Reading mutations in an antibody Fv designed against a lipoyl-binding domain

The target is a bacterial lipoyl-binding domain-containing protein: MSGDGRVKAPIPGIVTQIFVQVGDAVTLGQPLLILEAMKMENQIRAPRDGTLASVNVSAGEGVTLGQLLVELA

The starting Fv, with each chain numbered sequentially: VH: QVQLQQSGSEMARPGASVKLPCKASGDDFTNDDIHWVKQRHGHGPEWIGNIDTGSGTTNYAEKFKNKVTLTVDRSSRTVYMHLSRLTSEDSAVYYCTRFDHKIGLDYWGQGTSLTVSS VL: DILMTQTPLSLPVSLGDQASISCRSSQNLVFSKGIILLEWYLQRPGQSPKLLIYKASNRASGVPDRFSGSGSGTDFTLKISRVEAEDLGIYYCFQTAQLPLTFGGGTKLEIK

Here is the predicted structure of the unmutated complex.
Amino acid sequence: MSGDGRVKAPIPGIVTQIFVQVGDAVTLGQPLLILEAMKMENQIRAPRDGTLASVNVSAGEGVTLGQLLVELA
Amino acid sequence: QVQLQQSGSEMARPGASVKLPCKASGDDFTNDDIHWVKQRHGHGPEWIGNIDTGSGTTNYAEKFKNKVTLTVDRSSRTVYMHLSRLTSEDSAVYYCTRFDHKIGLDYWGQGTSLTVSS
Amino acid sequence: DILMTQTPLSLPVSLGDQASISCRSSQNLVFSKGIILLEWYLQRPGQSPKLLIYKASNRASGVPDRFSGSGSGTDFTLKISRVEAEDLGIYYCFQTAQLPLTFGGGTKLEIK
Repeated sequence: MSGDGRVKAPIPGIVTQIFVQVGDAVTLGQPLLILEAMKMENQIRAPRDGTLASVNVSAGEGVTLGQLLVELA
Repeated sequence: QVQLQQSGSEMARPGASVKLPCKASGDDFTNDDIHWVKQRHGHGPEWIGNIDTGSGTTNYAEKFKNKVTLTVDRSSRTVYMHLSRLTSEDSAVYYCTRFDHKIGLDYWGQGTSLTVSS
Repeated sequence: DILMTQTPLSLPVSLGDQASISCRSSQNLVFSKGIILLEWYLQRPGQSPKLLIYKASNRASGVPDRFSGSGSGTDFTLKISRVEAEDLGIYYCFQTAQLPLTFGGGTKLEIK
């Protein structure tokens, strides 16, 4: 169940690509960004339909477990 | 201040299932990341997995993927760890603990002692 | 999986001694921008673990300044400048750089 629209890093890694920007409409399961961990690419997907309220990371940025990545409205 | 309340002791028979509660106090439950740790008597702790209380997203250590299921009930502010197909190897203290991504495991429950015996 | 190896297994001390506990990881724990994803925990007898040090060298809230952490890469040290009775227990290092998260095997600090 998606609570408050906060999308957090499920693993530590490097953000390699961001597909979305503030104001974009997204649908459940839509890829939002790529997080590279342990030489593997992990797609971070929308947990529900919604509108991007914030993008809290940049391409090339390292993130720790549980760090906020994006927020849906 | 965050507090994590666990049951003190649980008993079960081999082959059964058990559901261990971890009740969080505090205003920001949906922004918590709750981790579970197993500690057998005389052994060091083992990380089991975690659940994001907002999204319900889980991770499990491979050893526990077929043993453990983590769930959240937001209305009661409680995370549950479900253990299935119990054996004597599941007898241990189980801790729930909160993970802060800047700091680490900063709040711990007191632990639930699970005894699995015939 | 990242293996965390602690030495010594047991460290007998007298009160007031300096103590030094070592932790070695099988993989580099230095993350983006020099952040070191290594923590130290103390578990006193009959109690839950308690966070002492995060990011290798930062003391958690309420932890006395006699505790200090150091190290980078794969080699880390926890020092206690003057051991007090409340410091006795088992110390664990812990890494959050890679899933599964893993603890060291522990170092028991005990009176000689």

None of these binders has been made or assayed, so all structures and outcomes are computed predictions.

Problem: Should we expect VH S55T, in CDR-H2, to boost binding?

Solution: Yes, a boost is predicted. Serine only grazes target S2 and G3, whereas threonine rests against target D4 and P47, probably helped by its extra methyl group. The gain comes despite the loss of the VH D28 salt bridge to target R6 and a VH H101 hydrogen bond to target T64. This mutant becomes the running best.

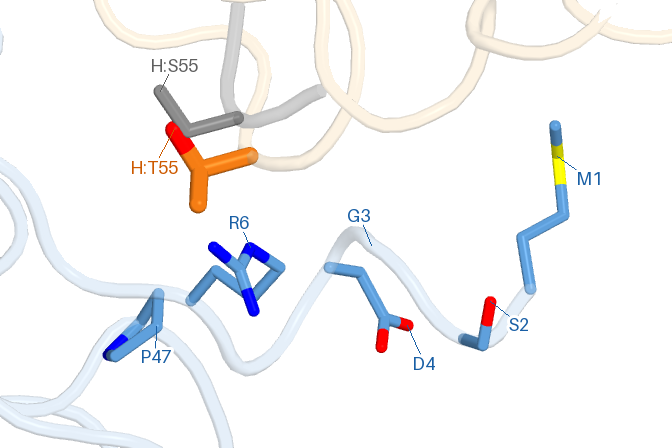
VH S55T near target S2, G3, D4 and P47, with the old side chain gray, the new one orange and target residues blue. Here and below, any dashes link polar atoms that lie close in one sampled model; the discussion ignores those that don't recur across predictions.

Problem: Classify VH G54Y in CDR-H2 with VL L37M in CDR-L1: enhancing, neutral or detrimental for predicted affinity?

Solution: Strongly detrimental. Glycine lightly brushes target G3 and D4. Tyrosine lies against target D4 and P47 and hydrogen-bonds to the D4 backbone and to R48, but VH T55 loses its contact with D4. VL position 37 meets target T64 either way. The ring may crowd its neighbor, though the effects of the two mutations cannot be separated.

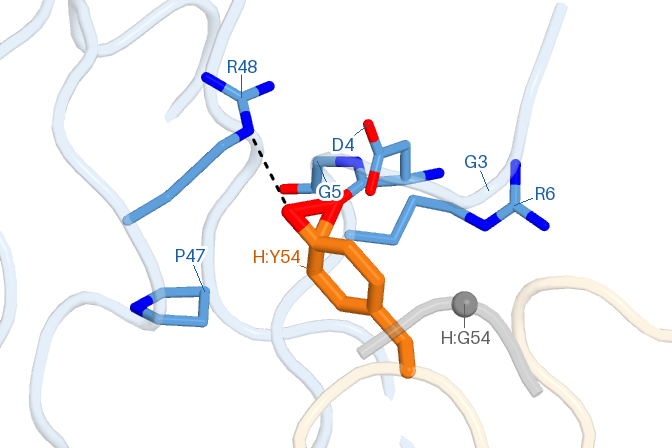
VH G54Y near target G3, D4, P47 and R48.

Problem: Rate VH F99Q, in CDR-H3, as positive, negative or null for predicted affinity.

Solution: Negative, most likely, and by a wide margin. Phenylalanine sits against target L65, and with glutamine the complex can no longer be placed reliably. A polar amide is presumably a poor substitute for an aromatic ring beside leucine.

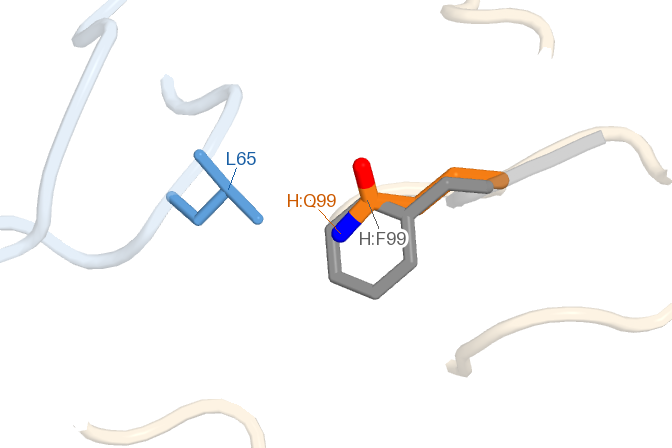
VH F99Q, overlaid on the earlier design's pose, beside target L65.

Problem: Should we expect VH G54N to boost binding?

Solution: No, expect a decline. In place of glycine's faint contacts, asparagine leans on target D4 and hydrogen-bonds to the backbone of target D4 and R6. VH T55 again loses D4, suggesting that the new bonds do not repay the disturbance to the loop's fit.

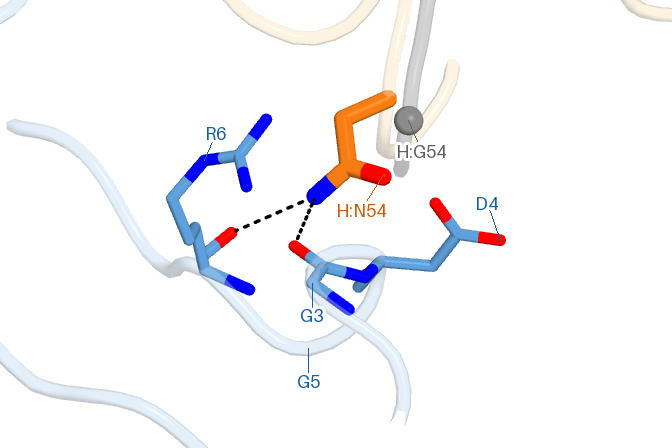
VH G54N near target G3, D4, G5 and R6.

Problem: Is the predicted effect of VH G54L on affinity enhancing, neutral or detrimental?

Solution: Detrimental. Leucine settles against target G3, D4 and R6, and VH D33 gains a salt bridge to target K8, yet VH T55 once more parts from D4. Since polar and nonpolar replacements both fare worse, glycine's small size or backbone freedom is probably what matters.

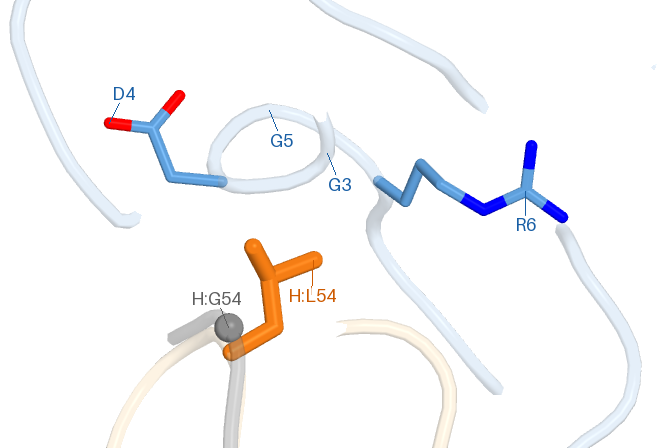
VH G54L near target G3, D4 and R6.

Problem: Rate VL F31M, in CDR-L1, as positive, negative or null for modelled affinity.

Solution: Negative, most likely. Phenylalanine spreads across target P12, G13, G62, V63 and T64, while methionine keeps only P12. VH H101 regains a hydrogen bond to target T64, but that does not make up the difference. Glycines leave the backbone accessible, and a flat ring plausibly covers such a surface better than a flexible chain.

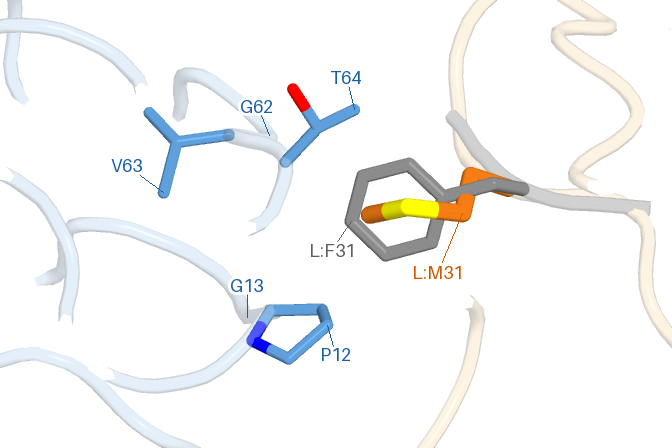
VL F31M near target P12, G13, G62, V63 and T64.

Problem: Should we expect VH T30L in CDR-H1 with VL S32D in CDR-L1 to boost binding?

Solution: No, expect essentially no change. VH position 30 only skims target G3 before and after. The VL aspartate keeps serine's contact with target G62 and adds a hydrogen bond to its backbone, perhaps offset by the cost of drawing a charge out of water. The running best still carries only VH S55T.

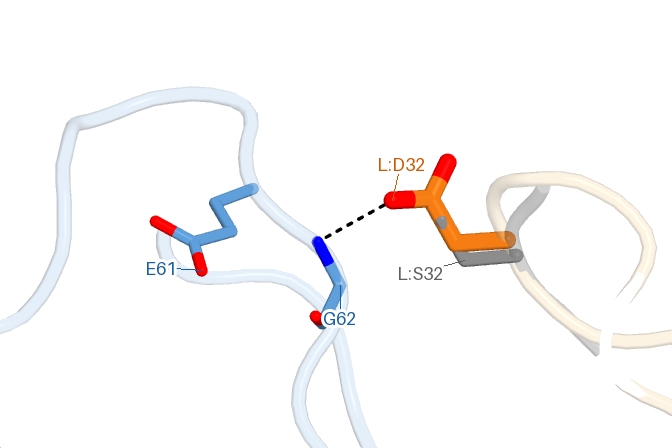
VL S32D beside target E61 and G62.

Problem: Classify VH H101Y, in CDR-H3: enhancing, neutral or detrimental for predicted affinity?

Solution: Neutral. Histidine and tyrosine both lie against target G66 and Q67, so either ring seems to serve. Histidine stays in the running best.

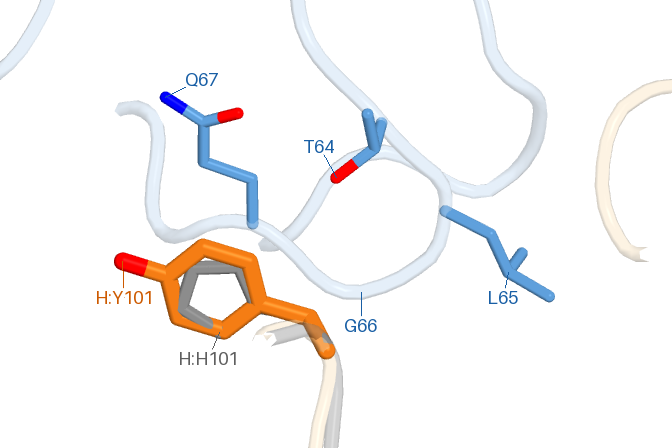
VH H101Y near target T64, L65, G66 and Q67.

Problem: Rate VH D32L in CDR-H1 with VL A97L in CDR-L3 as positive, negative or null for predicted affinity.

Solution: Positive, most likely. Direct contacts do not explain it: VH position 32 gives up a faint touch on target K8, and VL position 97 still only grazes target P12. Elsewhere, VH D28 recovers its salt bridge to target R6, VH T30 settles on target G3, and the VH H101 backbone hydrogen-bonds to target T64, while VH N31 loses its backbone bond to target K8. The leucines may help by repositioning the loops, though neither can be credited alone. Both join VH S55T in the running best.

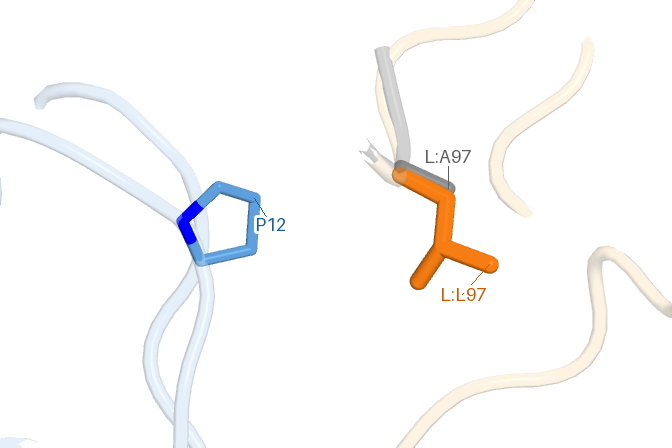
VL A97L beside target P12.

Problem: Should we expect VH N31I in CDR-H1 with VL F31L to boost binding?

Solution: No, expect a steep decline. Isoleucine stays against target R6 but hydrogen-bonds to target K8 through its backbone, where asparagine uses its side chain. The VL leucine picks up target P12 and lets go of I14 and T64. VH D52 gains a salt bridge to target K8, but VH D28, T30 and T55 lose target R6, G3 and P47, respectively. Removing the amide, the ring or both could be responsible.

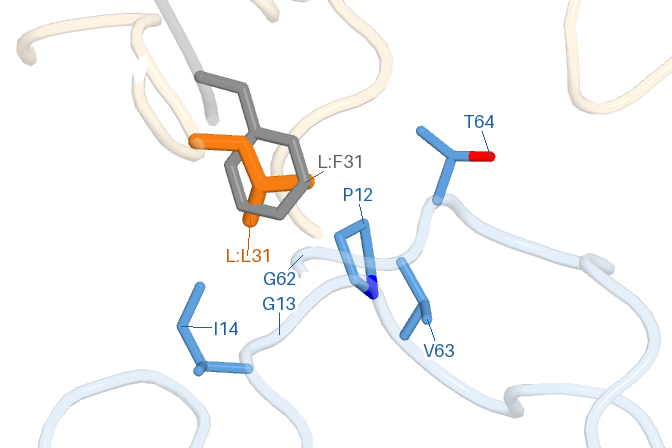
VL F31L near target P12, G13, I14, G62, V63 and T64.

Problem: Classify VL L97T with VL Q98R, both in CDR-L3: enhancing, neutral or detrimental for computed affinity?

Solution: Highly detrimental. Threonine, like leucine, hardly reaches target P12, and arginine, like glutamine, rests on target M38. VL S32 gains contact with target G62, while VL F31 loses target I14. These small shifts do not account well for so large a drop.

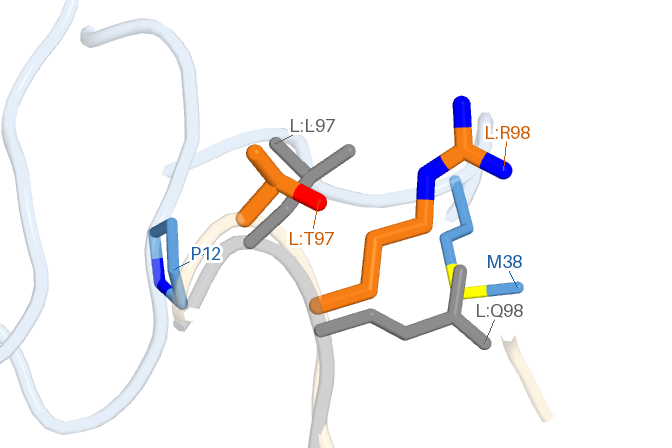
VL L97T and Q98R near target P12 and M38.

Problem: Rate VH T55S with VL L101D, in CDR-L3, as positive, negative or null for predicted affinity.

Solution: Most likely negative, and severely so. In the running best, VH T55 meets target D4 and P47, and VL L101 meets target L65. The mutant yields no trustworthy binding arrangement. It undoes an earlier gain and puts a charge where a hydrophobic contact belongs, and both changes may contribute.

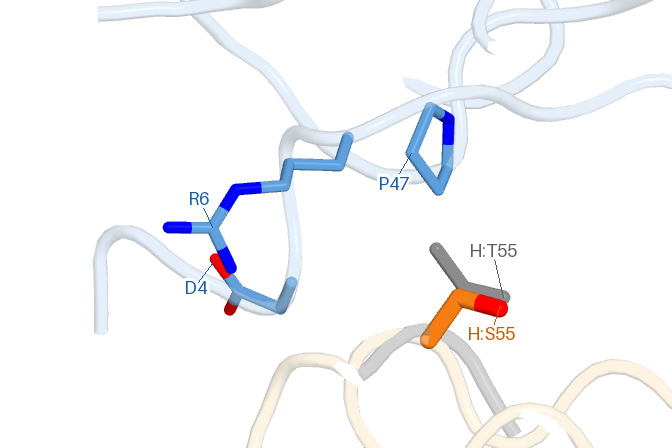
VH T55S, overlaid on the earlier design's pose, near target D4, R6 and P47.

Problem: Should we expect VH D28N in CDR-H1 with VH F99I to boost binding?

Solution: No, a decline is predicted. Uncharged asparagine forfeits the salt bridge to target R6. Isoleucine keeps contact with target L65, now joined by VH H35. VH N31 moves its hydrogen bond from target K8 to R6, VH D52 pairs with K8, and VH T55 loses target D4. The cost could lie in the missing charge or the missing ring.

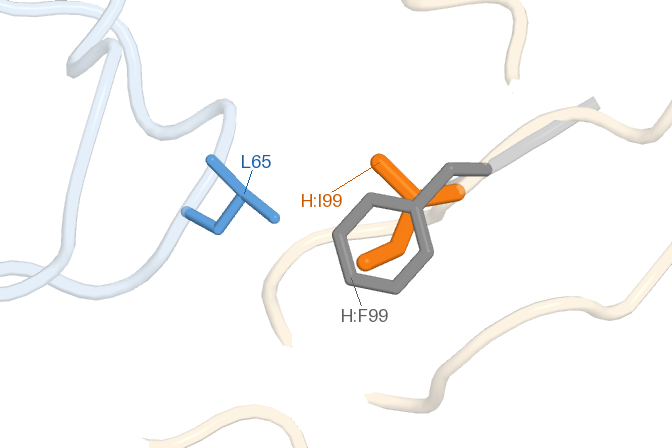
VH F99I beside target L65.

Problem: Is VH K102N, in CDR-H3, expected to be enhancing, neutral or detrimental for affinity?

Solution: Neutral. Neither lysine nor asparagine makes lasting contact with the target, which probably explains the indifference. The running best keeps lysine.

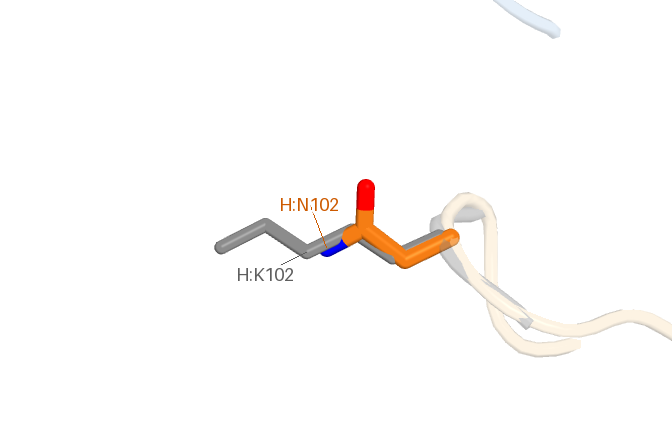
VH K102N, with no target residue close enough to be drawn.

Problem: Rate VL L101V as positive, negative or null for predicted affinity.

Solution: Strongly negative, most likely. Leucine sits against target L65, which the shorter valine scarcely reaches. VL L99 picks up contact with L65, but VH T30 loses target G3 and VL F31 loses target I14. This position appears to need reach as well as hydrophobicity.

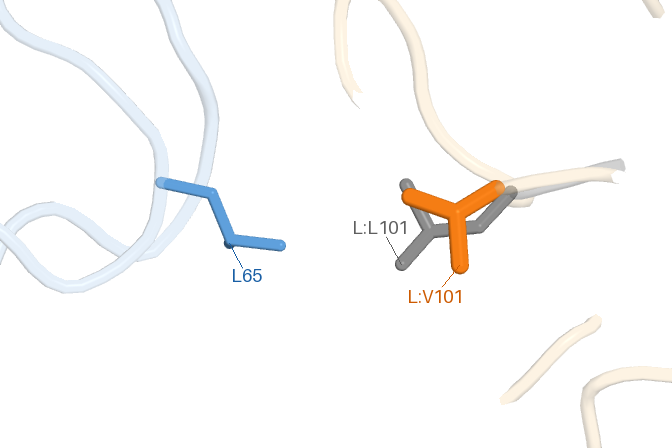
VL L101V beside target L65.

Problem: Should we expect VH G54S with VL T96N, in CDR-L3, to boost binding?

Solution: No, expect a large decline. Serine adds hydrogen bonds to the backbone of target G3 and R6, and VL position 96 remains at the fringe of target P12. VH T55 loses target D4, as with every replacement tried for VH G54, and VL F31 loses target I14. This fits a preference for glycine, although the VL mutation may share the blame.

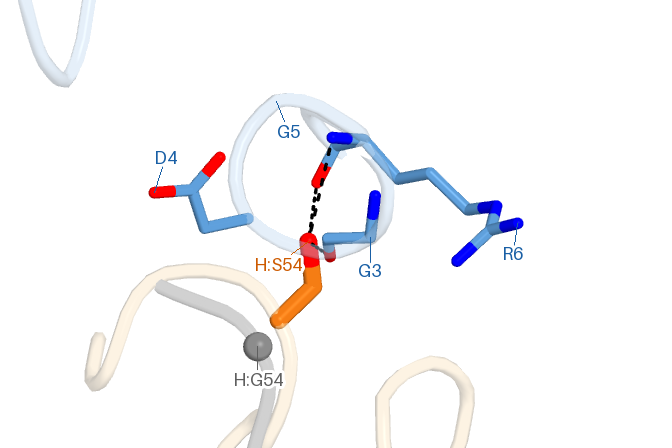
VH G54S near target G3, D4, G5 and R6.

The best design overall carries VH S55T, VH D32L and VL A97L, and is predicted with a confident interface to bind far better than the start: VH: QVQLQQSGSEMARPGASVKLPCKASGDDFTNLDIHWVKQRHGHGPEWIGNIDTGTGTTNYAEKFKNKVTLTVDRSSRTVYMHLSRLTSEDSAVYYCTRFDHKIGLDYWGQGTSLTVSS VL: DILMTQTPLSLPVSLGDQASISCRSSQNLVFSKGIILLEWYLQRPGQSPKLLIYKASNRASGVPDRFSGSGSGTDFTLKISRVEAEDLGIYYCFQTLQLPLTFGGGTKLEIK

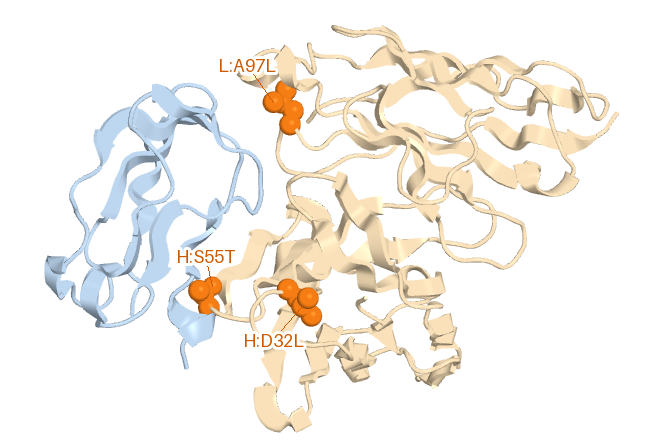
The final complex, with the target pale blue, the binder pale orange and the side chains that differ from the start as orange spheres.

The predictions favor hydrophobic cover for target L65, supplied by phenylalanine at VH 99 and leucine at VL 101, and an aromatic ring at VL 31 over the surface around target G13 and G62. VL L37, Q98 and L99 add contacts with target T64, M38 and I11, respectively. VH 101 accepts histidine or tyrosine beside target G66 and Q67.

Near the target's N-terminus, they favor glycine at VH 54 and threonine at VH 55, which meets target D4 and P47. Paired mutations give less certain support to an acidic VH 28 facing target R6, an amide at VH 31 for target K8, and leucines at VH 32 and VL 97. The changes to avoid, on these predictions, are adding a side chain at VH 54 even when it brings new hydrogen bonds, removing the ring at VL 31, and placing polar or shorter side chains against target L65.